Target, a DUF6514 family protein from Angelakisella massiliensis: MERSSFYSEIEMDGQLIRCSYRVIEERKGTYGLLCSQEGMEKGELCRLRSVFRNEEAAEAMAEFLAQKQVMPVHIRDVLQDLLP

Starting design, a 93-residue minibinder: MSYSKEEFKRIFEELLKLLDSAKDYDAALEIFKKIVEIAEELYNSFSSSKEAQYQKRYLKNKFSIFEDTKKPEKLKKAARRIIEVALKAAEAQ

Folding the sequences together gives this model.
């Protein structure tokens, strides 16, 4: 179930790319992220399942990724180094 | 461009050795900054402007995220990954 959404706009090669960073409740008490680039076909660019144990942590991470303008293709790599 | 692909690889290997032996966060951070500078120089040599921009965005994100971690182990991990990604991208060119 989708809980919260954050967005960024990234200028690359003269194009404006819009990205979304959505907090998903996987089941009660566990949360993940679904991040995608606008205009892509259905299918996720990055899905992280059950990474967070509370909604606030998931929201903080999603907002952080949006503020830093991290592209979905890079999110898994960034989080692997950032998270324990 | 001041370096060949083999020279970039040798420079990264030396920087990783220095990073691994860094005694404190400030020393590790200075080496991390140099790794980022070298990776950017490599990306600037790419003929594909689109690929270079994608890689520099990644590099910018990694730098801004990890320069303030205050944890040397996270800097070292991020630095190794930056180098791995840069060398893979260069081989694809």
């Amino acid at each position: 179930m989708e809980r919260s959404s954050f967005y960024s706009e990234i200028e690359m090669d003269g194009q404006l790319i819009r990205c979304s960073y959505r907090v998903i409740e996987e089941r009660k008490g566990t949360y993940g992220l679904l991040c995608s680039q606008e205009g892509m076909e259905k299918g996720e660019l990055c899905r992280l399942r059950s990474v967070f144990r509370n909604e606030e942590a998931a929201e903080a991470m999603a907002e952080f990724l949006a503020q830093k303008q991290v592209m979905p293709v890079h999110i898994r790599d960034v989080l692997q180094d950032l998270l324990p | 461009m001041s370096y060949s692909k083999e020279e970039f690889k040798r420079i990264f290997e030396e920087l990783l050795k220095l990073l691994d032996s860094a005694k404190d966060y400030d020393a590790a951070l200075e080496i991390f900054k140099k790794i980022v500078e070298i990776a950017e120089e490599l990306y600037n040599s790419f003929s594909s402007s689109k690929e270079a921009q994608y890689q520099k965005r990644y590099l910018k994100n990694k730098f801004s995220i990890f320069e303030d971690t205050k944890k040397p182990e996270k800097l070292k991990k991020a630095a190794r990954r930056i180098i791995e990604v840069a060398l893979k991208a260069a081989e694809a060119q």

All structures and binding effects described here were computed, and none was measured.

The site combined nonpolar and charged surfaces. On the target, strand residues I10, M12 and I17 formed a hydrophobic area with loop residues V70 and M71. The target's helices presented nonpolar F64, V78 and L82, basic K68, and the acidic pair D77 and D81.

The starting binder met this surface mainly through helix 3. Its Q53, Y54 and R57 lay toward target M12, D13 and M71, its Y58 and K62 engaged the acidic region, and its I65 and F66 rested on target L82. From helix 4, binder K74, K77 and R81 added mostly polar contacts. Each step below was made on the best design so far, called the incumbent, and compared with it.

Step 1 was K50->R/R57->A. Given these mutations, the model expected essentially unaltered binding, and the starting design remained the incumbent. Binder position 50 only grazed target D13, whether it held lysine or arginine. Binder R57 had lain against target M71, whereas the small alanine merely brushed target M12. The arginine's packing therefore seemed to contribute little.

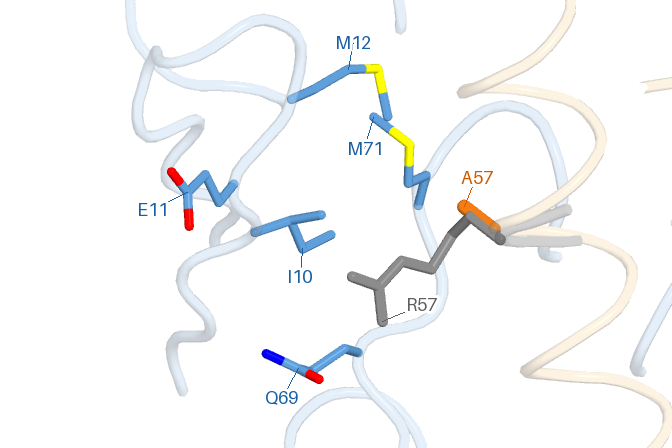
R57->A near target I10, M12, Q69 and M71, with the old side chain gray, the new one orange and target residues blue. In every panel, a dashed line is a polar contact in that particular model; the text counts only contacts that most of the models share.

In step 2, the Y54->T/Y58->N variant was predicted to be about as good a binder as the incumbent and was not kept. Threonine traded packing against target M12 and M71 for a backbone hydrogen bond with target H74. Asparagine preserved the tyrosine's contact with target H74 and its hydrogen bond to target D77. Binder Q53 and N61 lost hydrogen bonds while binder S64 gained one, so the changes may have offset each other.

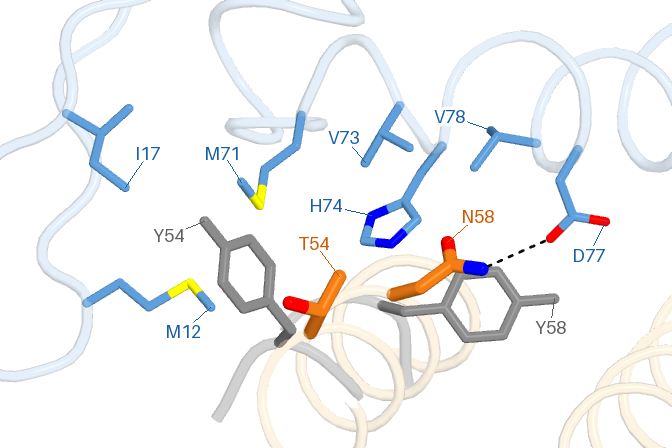
Y54->T/Y58->N with target M12, M71, H74 and D77.

Step 3 was Y58->S. Carrying it, the binder was expected to attach less firmly, and the incumbent stayed. The tyrosine had rested on target H74 and D77 and hydrogen-bonded to the latter. No reliable bound structure emerged for the variant, so its contacts were unknown. Serine may have been too short to reach the partners that both tyrosine and asparagine could.

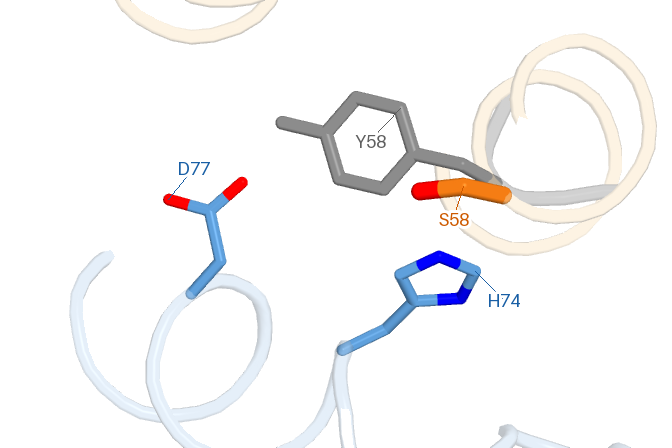
Y58->S beside target H74 and D77.

Given N61->F/S64->D in step 4, the model expected diminished binding, and the pair was dropped. Binder N61 had touched target V70 and hydrogen-bonded to the backbone of target K68, a residue that binder S64 only skimmed. The variant could not be placed on the target with confidence. A phenyl ring may have been too bulky at position 61, but this step could not separate the two mutations.

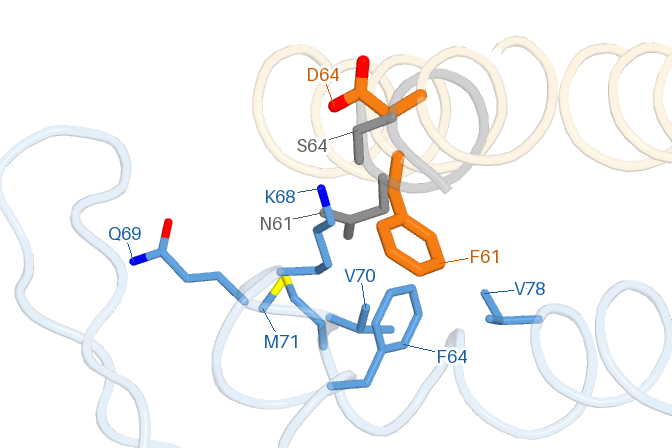
N61->F/S64->D with target F64, K68, Q69 and V70.

In step 5, the K77->Y variant was computed to bind about as well as the incumbent, which stayed. The binder's lysine had hydrogen-bonded to the backbone of target Q80 and leaned on target D81; tyrosine simply lay against Q80. Elsewhere, some packing was lost and binder D68 gained a salt bridge to target K68. The lysine appeared replaceable.

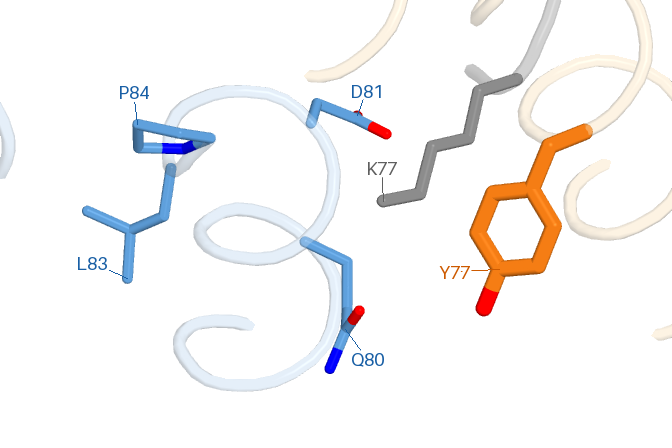
K77->Y near target Q80, D81, L83 and P84.

Carrying K62->L in step 6, the binder was predicted to hold the target less firmly, and the mutation was discarded. The lysine had formed salt bridges with target D77 and D81 while lying against target V78. With leucine, the model found no dependable binding arrangement. Leucine offers hydrocarbon but no charge, so the likely cost was leaving the acidic pair without a central positive partner.

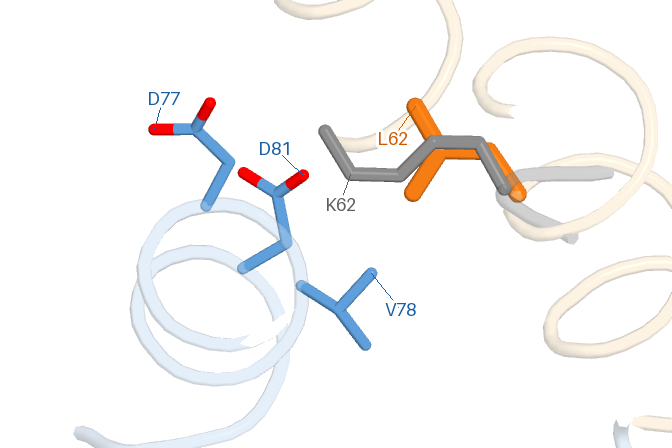
K62->L facing target D77, V78 and D81.

Step 7 was S49->D/E73->D, for which the model expected much the same binding, leaving the incumbent in place. Neither binder position made a lasting contact with the target before or after. Binder R81 picked up a salt bridge to target D81, with no evident benefit.

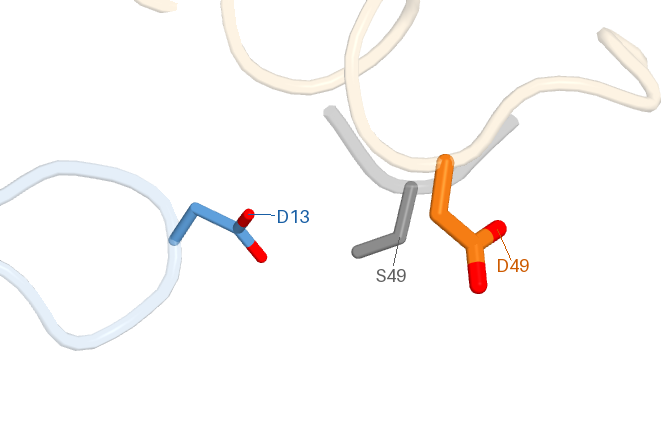
S49->D shown with target D13.

In step 8, the F66->I/K74->N variant was modelled as roughly the incumbent's equal and was not adopted. Binder F66 had covered target D81 and L82, while isoleucine reached only D81. Asparagine lost the lysine's hydrogen bond to the backbone of target L82. Either those contacts mattered little here, or new hydrogen bonds from binder K62 and S64 compensated.

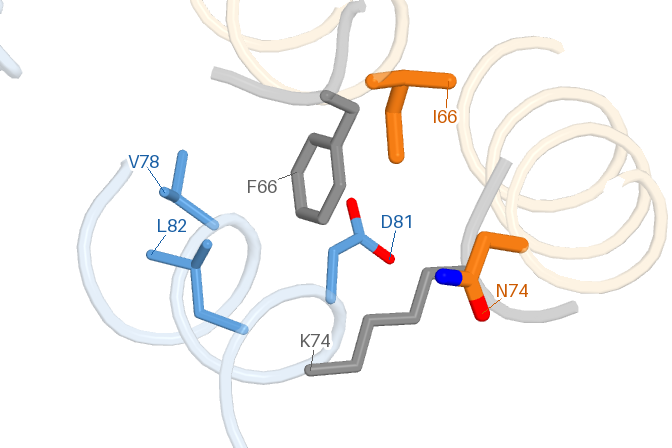
F66->I/K74->N with target V78, D81 and L82.

Step 9 was R57->H. Carrying it, the binder was predicted to attach more firmly, and this variant became the incumbent. Where arginine had rested only on target M71, histidine nestled against target I10, M12 and M71 and hydrogen-bonded to the backbone of target Q69. Binder R81 also gained polar contacts with target Q80 and D81. A compact ring with polar nitrogens plausibly suited this spot, where nonpolar side chains bordered accessible backbone, better than flexible arginine or tiny alanine.

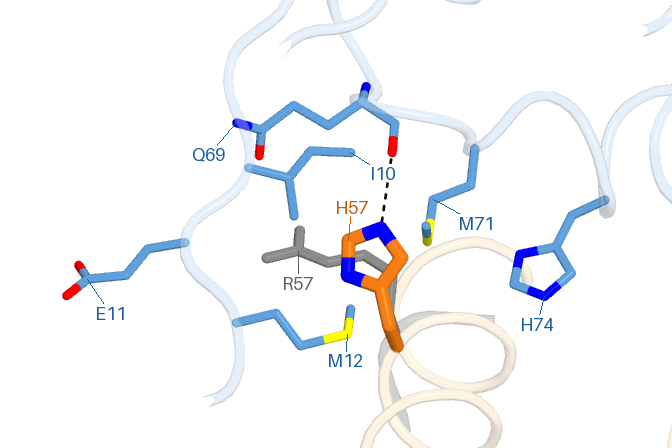
R57->H among target I10, M12, Q69 and M71.

Given R81->N in step 10, the model expected binding to stay about the same, and the mutation was not retained. The binder's arginine had formed salt bridges with target D77 and D81 and a hydrogen bond with target Q80. Asparagine made no persistent contact, though binder K71 and K74 found new hydrogen bonds to the target backbone. The contrast with binder K62 suggested that salt bridges to the same acids could differ greatly in worth.

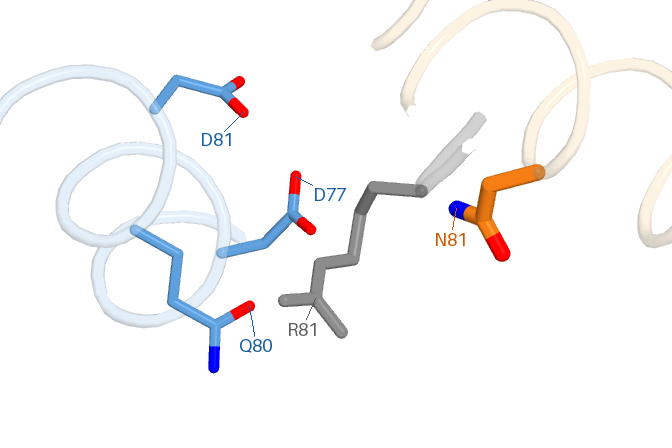
R81->N opposite target D77, Q80 and D81.

In step 11, the Y54->W/A78->Y variant was predicted to be a worse binder than the incumbent and was set aside. Binder Y54, which by then lay on target V73 and H74, gave way to a tryptophan on target M12 and M71. The new tyrosine pressed against target D81, which alanine had scarcely reached. Meanwhile binder F66 lost its packing on target D81 and L82, and binder K74 lost its hydrogen bond. Added bulk may have displaced these neighbours, though neither mutation was tested alone.

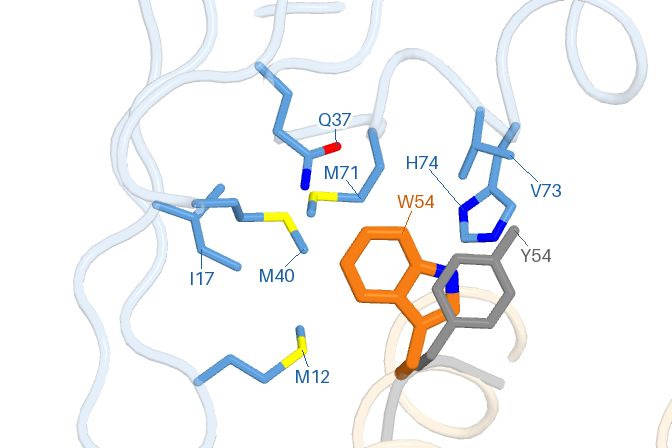
Y54->W with target M12, M71, V73 and H74.

Carrying I65->Y/T69->V in step 12, the binder was expected to attach far less firmly, so the incumbent stood. Binder I65 had fitted among target F64, K68 and L82. Tyrosine kept F64 and L82 but left K68 for target D81, hydrogen-bonding to its backbone. Binder T69 had hardly touched target L82, and valine made no stable contact. Binder F66, K74 and K77 each lost a contact as well. An oversized, more polar side chain at position 65 was the likelier cause, although the pairing left that unproven.

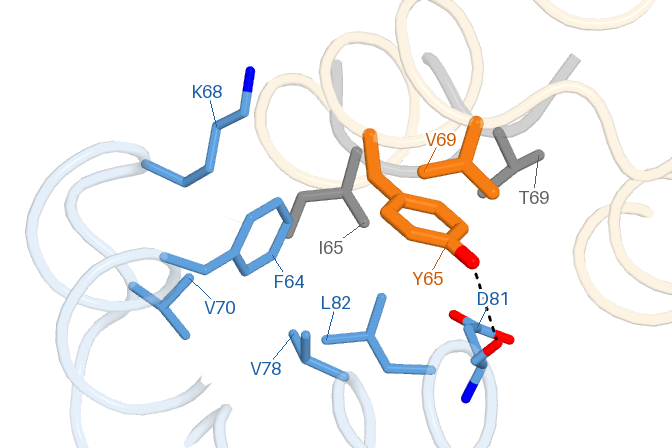
I65->Y/T69->V near target F64, K68, D81 and L82.

Step 13 was N61->V/S64->D. Given this pair, the model expected greatly improved binding, and both mutations joined H57 in the incumbent. Valine kept the contact with target V70 while giving up asparagine's hydrogen bond to the backbone of target K68. Aspartate replaced the serine's hydrogen bond to that lysine with a salt bridge.

Step 4 had included the same aspartate, so the opposite outcomes suggested that position 61 had room for a small hydrophobic residue but not for phenylalanine. Position 57 also differed between those designs, however, and the gain could not be divided between valine and aspartate.

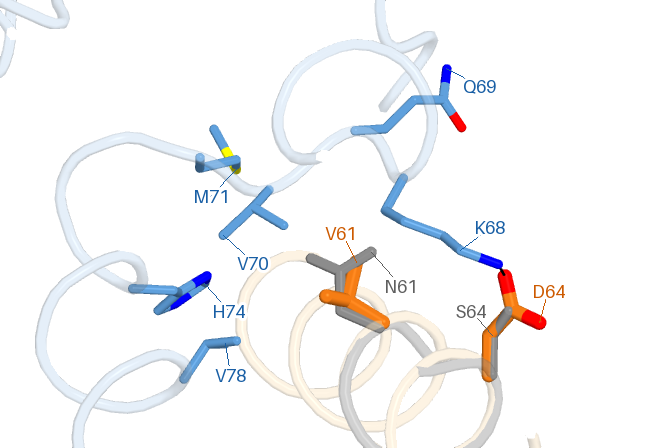
N61->V/S64->D with target K68, V70, M71 and V78.

In step 14, the Q53->W/K74->P variant was predicted to be a better binder than the incumbent and replaced it. Glutamine had touched target M12 and hydrogen-bonded to target D13, whereas tryptophan spread across target I10, M12 and I17. Proline gave up the lysine's contacts with target L82 and only brushed target D81, while binder K62, K77 and A78 gained contacts. Covering the hydrophobic strand surface with a broad indole ring was a plausible source of the gain, but proline may have contributed.

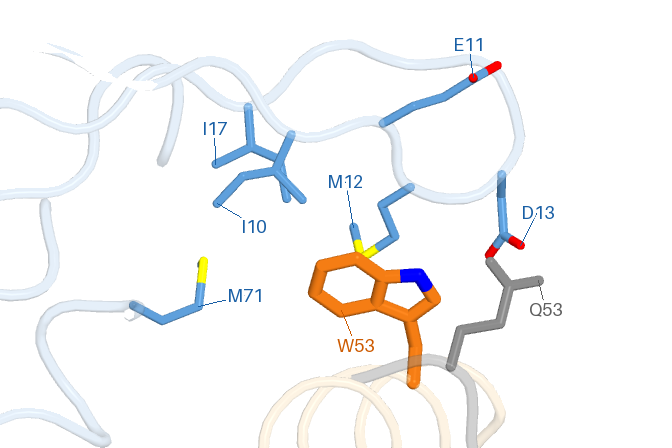
Q53->W beside target I10, M12, D13 and I17.

Carrying F66->I/D68->L in step 15, the binder was computed to attach less firmly, and neither mutation was kept. As in step 8, isoleucine retained target D81 but lost target L82. Leucine touched target F64 at the price of the aspartate's salt bridge to target K68, and binder D64 lost its bridge to that lysine too. Since F66->I had been tolerated in an earlier setting, the lost charge pairing was the more probable explanation.

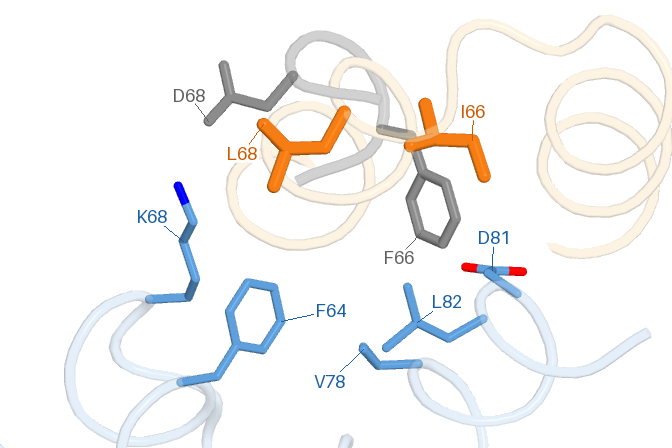
F66->I/D68->L with target F64, K68, D81 and L82.

Given W53->Q/K71->E in step 16, the model expected diminished binding, and the incumbent was retained. Glutamine touched target M12 and D13 but lost the tryptophan's contacts with target I10 and I17. Binder position 71, in a loop, made no lasting target contact with either side chain, yet binder D64 and D68 both lost their salt bridges to target K68. The result supported a role for tryptophan, without excluding an effect of the charge reversal.

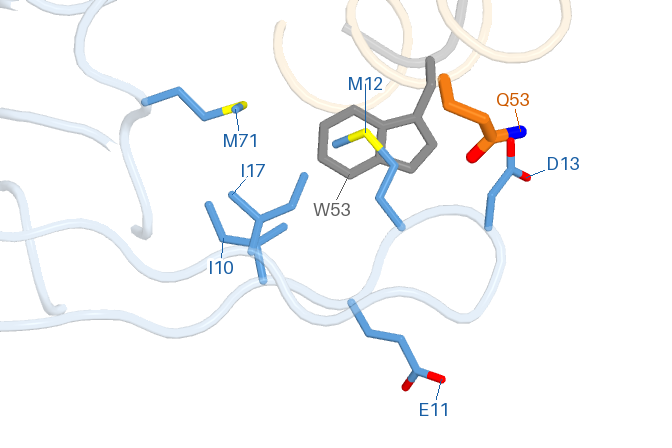
W53->Q beside target I10, M12, D13 and I17.

The best design overall was the one from step 14. It carried Q53->W/R57->H/N61->V/S64->D/K74->P, had a confidently modelled interface, and was predicted to bind far better than the starting design.

Final design: MSYSKEEFKRIFEELLKLLDSAKDYDAALEIFKKIVEIAEELYNSFSSSKEAWYQKHYLKVKFDIFEDTKKPEPLKKAARRIIEVALKAAEAQ

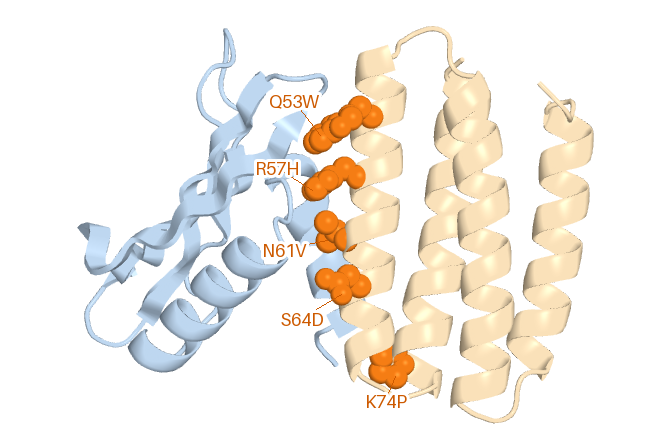
The whole final complex, with the target pale blue, the binder pale orange and side chains that differ from the start as orange spheres.

For this target, the predictions favored a binder whose helix 3 matched each patch in turn. They preferred a broad aromatic at binder position 53, over target I10, M12 and I17, and histidine at 57, against target I10, M71 and the Q69 backbone. Binder position 58 appeared to need enough reach to touch target H74 and hydrogen-bond to target D77. Compact aliphatic side chains suited the middle, with binder V61 on target V70 and binder I65 among target F64, K68 and L82. The favored charges were complementary: binder K62 between target D77 and D81, and binder D64 and D68 around target K68. Binder positions 74, 77 and 81 on helix 4 were more forgiving.

The predictions most directly disfavored serine at binder position 58 and leucine in place of the positive charge at 62. On the less certain evidence of paired mutations, they also argued against bulky rings at binder positions 61 and especially 65, enlarging 54 and 78 together, and giving up the tryptophan at 53 or the acid at 68.